# Designing a minibinder against Gamasina lysozyme

This site on lysozyme from Gamasina mites posed a problem of mixed chemistry. Aromatic rings, which favor nonpolar partners, lay among charged side chains, which are costly to strip of water unless a polar group takes its place. All structures and binding outcomes below were predicted by computation, and none came from an assay.

Target sequence: MKIYAVFFLLSGIAYSSAQDGTRKCLDCICQASTKCNLNQGCHNAGPESYFCGPYTLSYAYWVDAGKPGEGKFDHFEKCLKDKTCSETTVVNYMNKWGTDCDGDGRVTCYDYARIHKGGRNGCPAKWVDDTEYWTSFTDCMQGKN

Starting binder, 63 residues: QRPKYSEAALRRKVERFLRMVVGDLMSPEKFKAAVDQAVKGLVGKEISQEEFKAGVAEAVDAQ

A model of the two together, with the target as the first chain:
């Protein structure tokens, strides 16, 4: 229920620190995706490459994240264009499909960002390293902007 | 703009759009049913791109 989110924000210690780490992670992925353009619409980037919103999300990504919002097709574009709904989509995706790409027992924002770009099977996706997305993301995480 | 499509042109537009968005995530039976229903709901109308997408979404959600 919505009450849980308010309660966690008010508790102030563990969730606040986790929210801060998650917040920076989302901000840097958003920056790397569209320069966090909150007015980003939907566009066709090629076959099966229909993307929406500031996080450049697809229908398949939204499905894999559990179809946040009403779960209906008519809500898919609205959710992915909306800052809050798209961020819920990204967090759900990270929680469900995030994986430890380097085998050290930790899943970090760098893993999440790689998987965000490369897909849920994205850990071996070395091509991500050569993208402007990855450069922008890593610069943002290091405070370089 | 509010173009008016022939049934054949509308069907091709619906099929292309829906395949582009959903890929292989929709069963062939549901895909065909959604296309048929969207075409039926939109044929003969002057429609904007937003009205087109709304009609397709309504048909998909009806499946």

Initially, the binder's first helix and the following loop lay against target Asn44, Tyr50, Tyr59, Ala60, Phe73 and Phe76. Its third helix also met target Phe73 and formed a salt bridge with Glu77. Each variant was built on the best design so far and compared with it, and only beneficial variants were carried forward.

## 1. Val14 to Thr, Phe17 to Tyr, Leu25 to Met, Ala57 to Leu

In the first helix, Val14 had no stable contact and Phe17 rested on target Tyr50. Loop residue Leu25 touched target Tyr59 and Ala60, while Ala57, in the third helix, met target Phe73 and Asp74. Together the substitutions were predicted to be strongly beneficial, and all were kept.

Tyr17 hydrogen-bonded to target Glu77, Met25 retained the leucine's partners, Leu57 lay against target His75 and Phe76, and Thr14 remained uninvolved. The binder shifted, taking its first helix off target Phe73 and bringing its Glu50 to target His75 and Lys78. The new hydroxyl, a good donor for a carboxylate, may have favored this arrangement, but no substitution was tested alone.

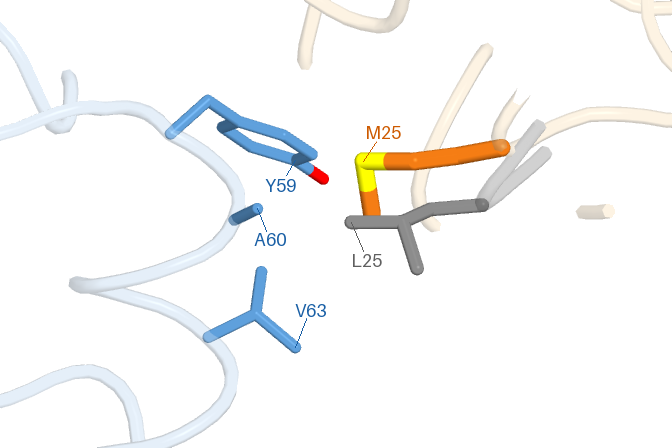
Leu25 to Met beside target Tyr59, Ala60 and Val63, with the old side chain gray, the new one orange and target residues blue. Dashes in these pictures mark polar contacts in a single prediction; only those that persist from model to model count as bonds in the text.

## 2. Arg2 to Lys, Tyr17 to Phe, Met25 to Leu

Arg2, near the binder's N terminus, had no lasting contact. Tyr17 bonded to target Glu77, and Met25 covered target Tyr59 and Ala60. This variant was predicted to be strongly deleterious, and it could not be placed reliably on the target. Losing the tyrosine hydroxyl, the flexible methionine or both was the likely cause.

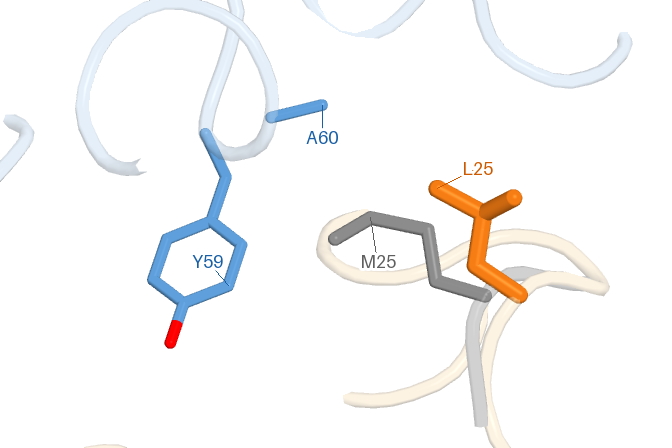
Met25 to Leu near target Tyr59 and Ala60, with the variant overlaid on the earlier pose.

## 3. Arg19 to Lys, Asp61 to Glu

Arg19, in the first helix, had no regular partner. Asp61, in the third, hydrogen-bonded to target Tyr59 and paired with target Lys67, close to the like charge of Glu70. The pair was predicted to be beneficial and was retained.

Glu61 kept the same interactions, and Lys19 gained none. Binder Met25 now reached target Val63, while binder Glu50 lost its packing against target Lys78. The longer glutamate may have let the binder settle more comfortably.

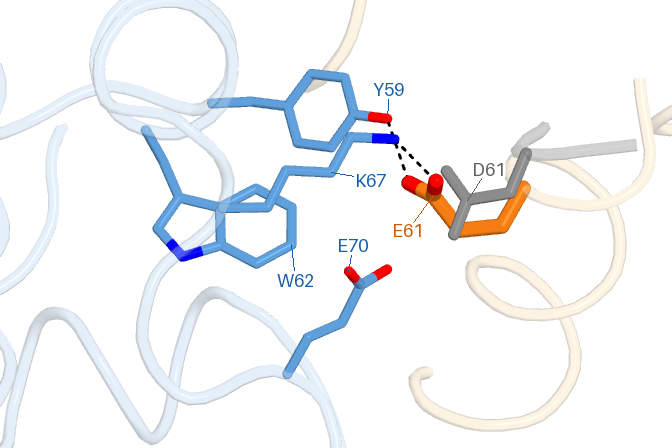
Asp61 to Glu among target Tyr59, Trp62, Lys67 and Glu70.

## 4. Lys40 to Ala

Lys40 sat in the second helix without a consistent target contact. Its replacement was predicted to be neutral and was not kept. Alanine made no contact either, as expected for a position outside the interface.

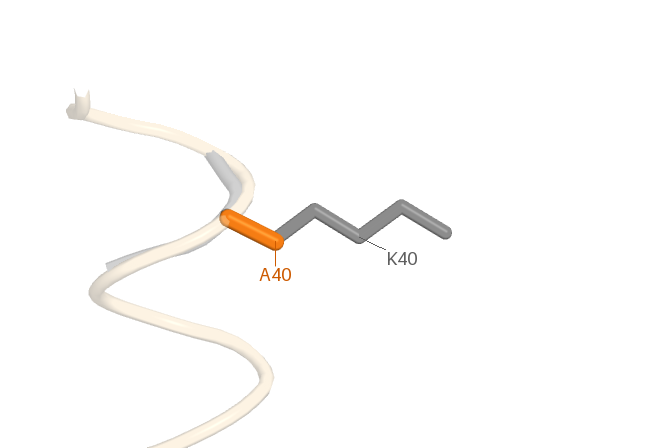
Lys40 to Ala, with no target residue near enough to draw.

## 5. Met20 to Leu, Asp24 to Arg, Lys53 to His

Met20, in the first helix, lay against target Asn44 and Tyr50, and loop residue Asp24 sat near the like-charged target Glu48. Lys53, in the third helix, touched target His75 and formed a salt bridge with Glu77. The predicted effect was neutral, so the best design so far stood.

Leu20 kept the methionine's partners, Arg24 paired with target Glu48, and His53 hydrogen-bonded to target Glu77. Binder Glu50 also gained a salt bridge to target Lys78. These gains may have offset the lost lysine salt bridge, or exposed charge pairs may simply have contributed little.

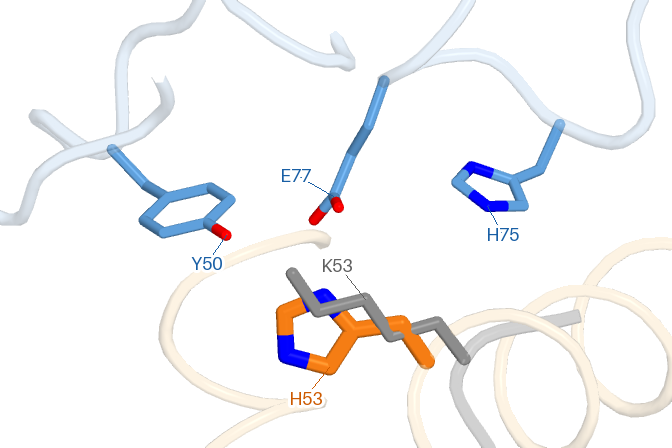
Lys53 to His beside target Tyr50, His75 and Glu77.

## 6. Glu50 to Lys, Glu61 to Ile

In the third helix, Glu50 hydrogen-bonded to target His75, and Glu61 engaged target Tyr59 and Lys67. Replacing both was predicted to be strongly deleterious, and no dependable binding pose emerged. Lys50 may have lost the histidine bond and repelled target Lys78, while Ile61 would have put a nonpolar group among charges.

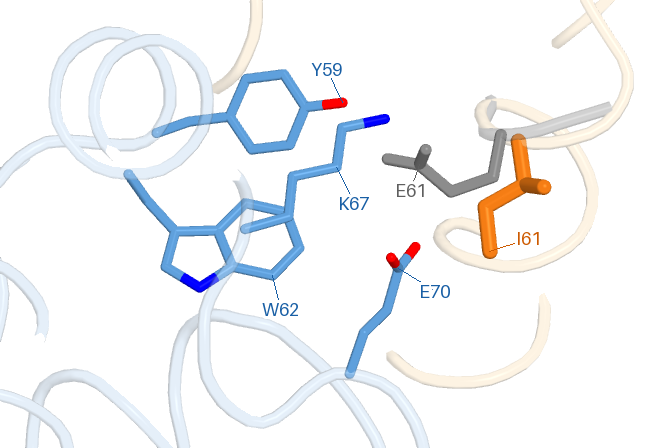
Glu61 to Ile, superimposed on the earlier pose, near target Tyr59, Lys67 and Glu70.

## 7. Lys53 to Trp, Ala54 to Leu

Lys53 touched target His75 and paired with Glu77, while its neighbor Ala54 only grazed that histidine. The variant was predicted to be strongly deleterious. Its placement was uncertain, but it removed a salt-bridging charge and added bulk where there was probably little room.

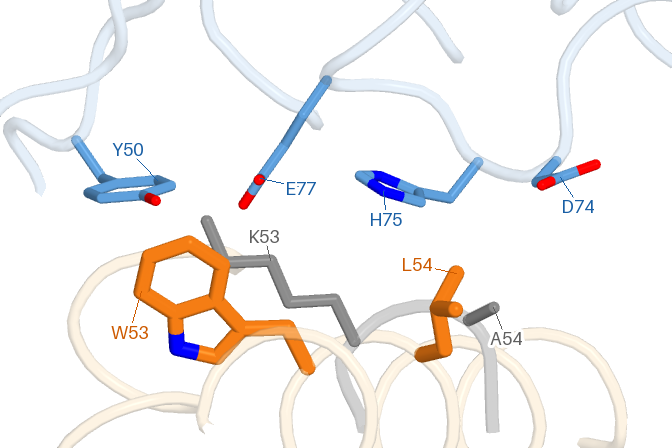
Lys53 to Trp and Ala54 to Leu near target Tyr50, Asp74, His75 and Glu77.

## 8. Glu15 to Arg, Gln49 to Glu, Glu61 to Lys

Glu15 and Gln49, in the first and third helices, had no stable target partners. Glu61 bonded to target Tyr59 and Lys67 but lay near the acidic Glu70. This combination was predicted to be beneficial and became the best design so far.

Arg15 and Glu49 stayed out of the interface, and Lys61 only brushed target Glu70. Relief of charge repulsion may have outweighed the lost bonds, although indirect effects of the other substitutions could not be excluded.

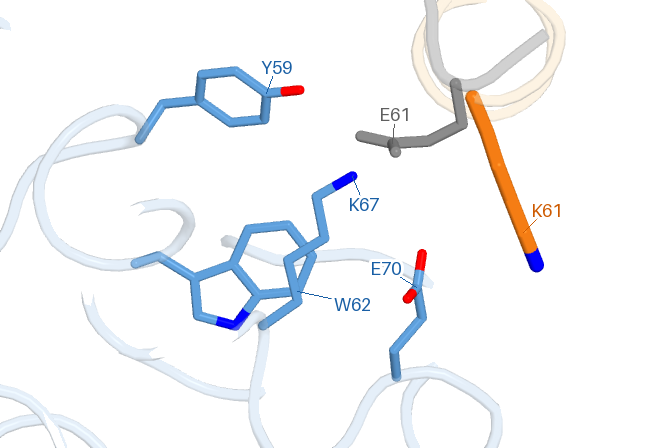
Glu61 to Lys among target Tyr59, Trp62, Lys67 and Glu70.

## 9. Tyr17 to Pro

Tyr17 now rested against target Tyr50 and Glu77 and hydrogen-bonded to the latter. Proline was predicted to be strongly deleterious, leaving no well-defined complex. It lacked both the aromatic ring and the hydroxyl, and with no backbone amide hydrogen it probably disrupted the first helix too.

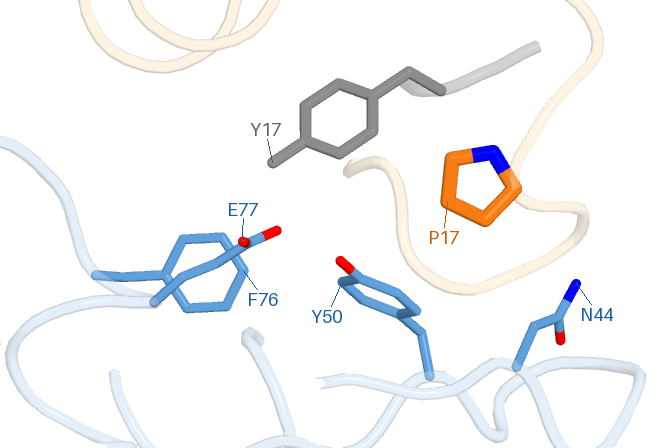
Tyr17 to Pro, overlaid on the earlier pose, near target Tyr50, Phe76 and Glu77.

## 10. Arg2 to Lys, Met25 to Tyr

Arg2 lay outside the interface, while Met25 covered target Tyr59, Ala60 and Val63. The predicted effect was strongly deleterious. Lys2 found no partner, and Tyr25 kept the methionine's contacts and added a hydrogen bond to target Asp64, so the contacts did not explain the result. A rigid ring may have fitted this patch less well than a flexible chain.

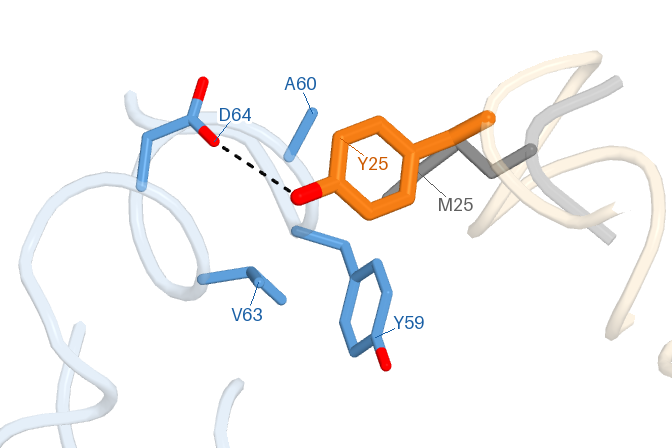
Met25 to Tyr beside target Tyr59, Ala60, Val63 and Asp64.

## 11. Met20 to Phe, Lys53 to Leu, Val60 to Phe

Met20 touched target Asn44 and Tyr50, Lys53 paired with target Glu77, and Val60, in the third helix, skimmed target Tyr59. These substitutions were predicted to be strongly deleterious, and the binder found no reliable position. The lost charge pair or crowding by either new ring could have been responsible.

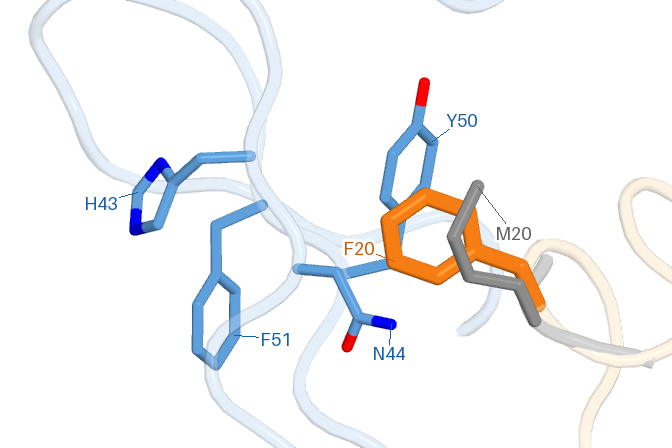
Met20 to Phe, superimposed on the earlier pose, near target His43, Asn44, Tyr50 and Phe51.

## 12. Tyr17 to Leu, Ala54 to Leu

Tyr17 contacted target Tyr50 and Glu77, and Ala54 lay at the edge of target His75. The two leucines were predicted to be strongly deleterious, with the pose unresolved. Leu17 could not supply the hydrogen bond, and Leu54, also present in variant 7, may have crowded the histidine.

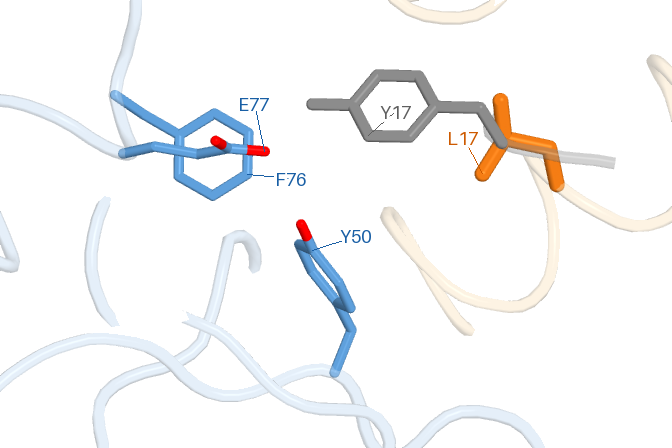
Tyr17 to Leu near target Tyr50, Phe76 and Glu77.

## 13. Met20 to Phe

Met20 lay against target Asn44 and Tyr50. Phenylalanine alone was predicted to be strongly deleterious and gave no trustworthy pose, so it could have sufficed to explain variant 11. Since leucine had been tolerated in variant 5, the problem was probably the ring's width and rigidity.

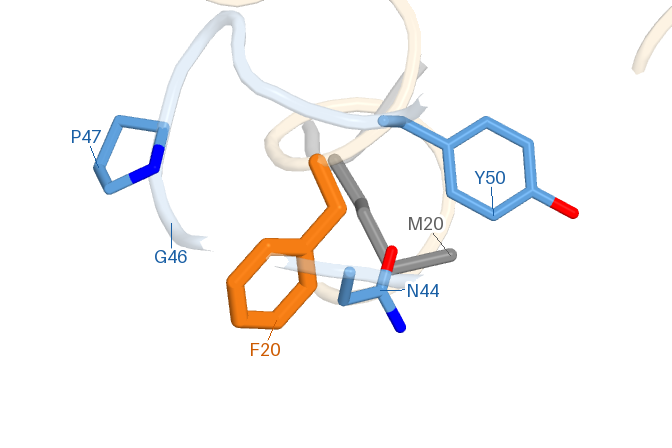
Met20 to Phe beside target Asn44, Gly46, Pro47 and Tyr50.

## 14. Met20 to Tyr, Val21 to Tyr

Met20 met target Asn44 and Tyr50, and its neighbor Val21 nestled among target Tyr50, Tyr59 and Phe76. Tyrosines here were predicted to be strongly deleterious. No clear pose emerged, again suggesting that this face of the helix lacked room for more rings, though the effect at position 21 was not isolated.

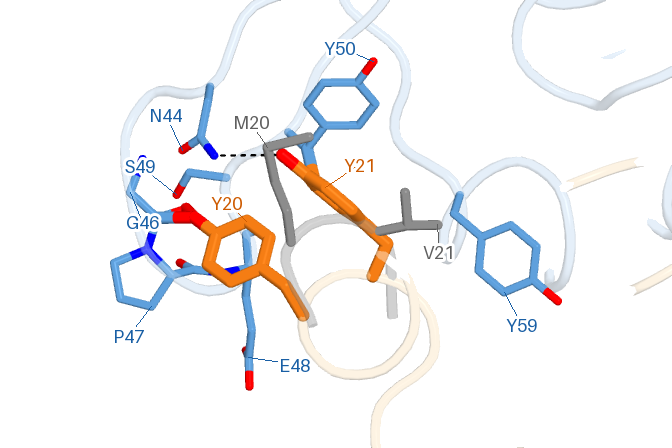
Met20 to Tyr and Val21 to Tyr near target Asn44, Glu48, Tyr50 and Tyr59.

## 15. Leu57 to Ala

Leu57 rested on target His75 and Phe76. Restoring the original alanine was predicted to be beneficial, and the change was kept. Ala57 still touched target His75, and binder Lys61 now packed against target Glu70. The smaller side chain may have let the third helix sit closer, a reminder that parts of a beneficial combination such as variant 1 deserve retesting alone.

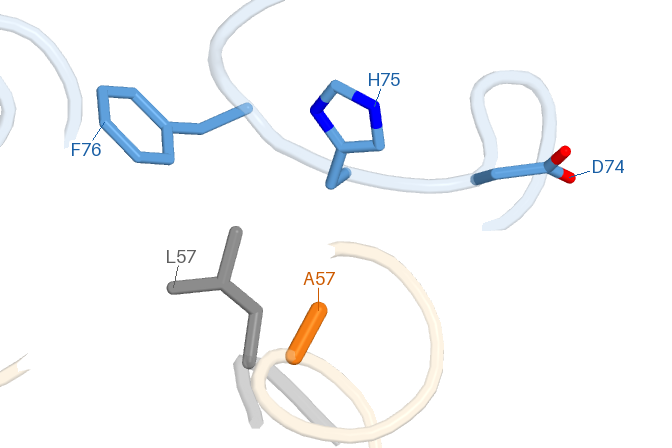
Leu57 to Ala beside target Asp74, His75 and Phe76.

## 16. Asp24 to Ser, Glu50 to Asp, Lys53 to Tyr, Ala57 to Val

Asp24 sat near target Glu48. Binder Glu50, Lys53 and Ala57 all contacted target His75, and the lysine also paired with target Glu77. The set was predicted to be strongly deleterious and could not be positioned with confidence. A shorter acid, a lost positive charge and a branched valine could each have disturbed the third helix's fit.

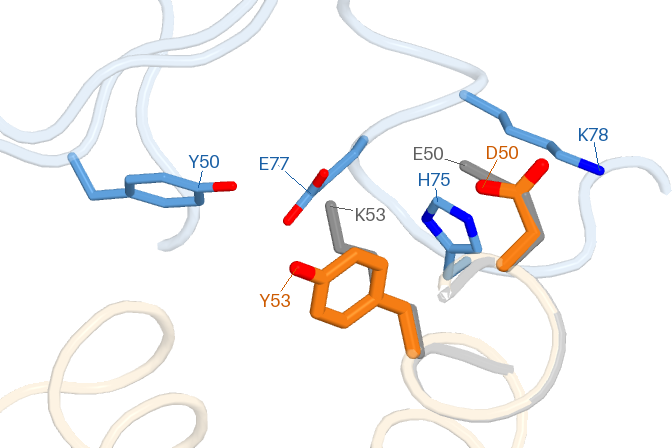
Lys53 to Tyr and Glu50 to Asp, overlaid on the earlier pose, near target Tyr50, His75, Glu77 and Lys78.

## 17. Val22 to Trp

Val22, late in the first helix, touched target Tyr59. Tryptophan was predicted to be strongly deleterious, and no settled pose resulted. The large indole probably clashed with the target or with the binder's own helices.

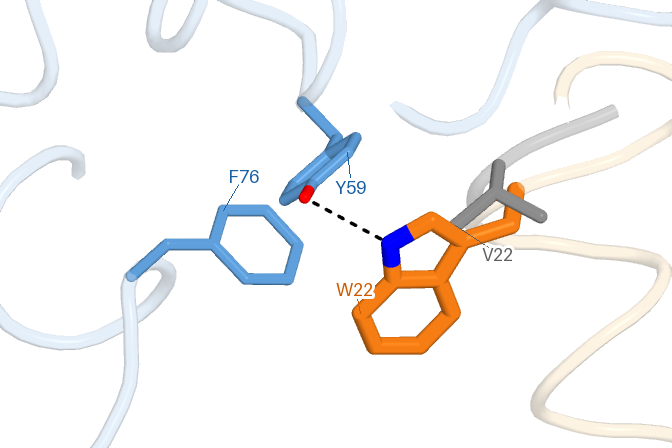
Val22 to Trp near target Tyr59 and Phe76.

## What the target favored

The best design overall was variant 15, predicted to bind far better than the start. It carried Val14 to Thr, Glu15 to Arg, Phe17 to Tyr, Arg19 to Lys, Leu25 to Met, Gln49 to Glu and Asp61 to Lys.

Final sequence: QRPKYSEAALRRKTRRYLKMVVGDMMSPEKFKAAVDQAVKGLVGKEISEEEFKAGVAEAVKAQ

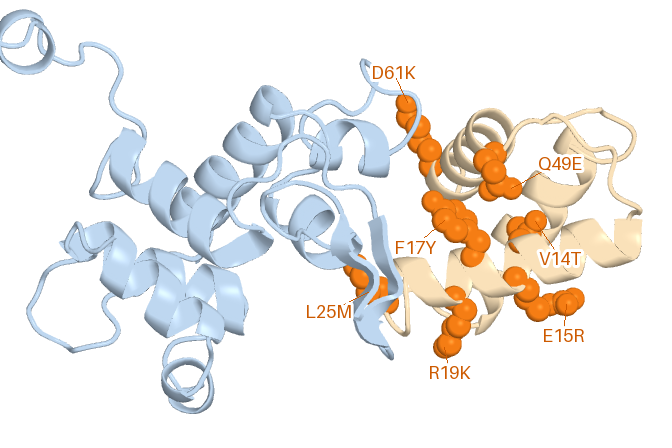
The final complex, with the target pale blue, the binder pale orange and side chains that differ from the start as orange spheres.

The predictions favored an aliphatic surface against the target's rings: binder Met20 on target Asn44 and Tyr50, binder Val21 and Val22 around target Tyr59, and a flexible binder Met25 across target Tyr59, Ala60 and Val63. Beside this patch they favored polar partners, with binder Tyr17 and Lys53 engaging target Glu77 and binder Glu50 bonding to target His75. Alanine was preferred to leucine at binder position 57, and lysine appeared to suit position 61 near target Glu70, though it was never tested alone.

The predictions argued most directly against proline at binder position 17 and bulky rings at 20 and 22. On evidence from combined substitutions only, they also disfavored rings at 21 and 25, loss of the hydroxyl at 17, charge reversal at 50 and large hydrophobic residues at 53 and 54.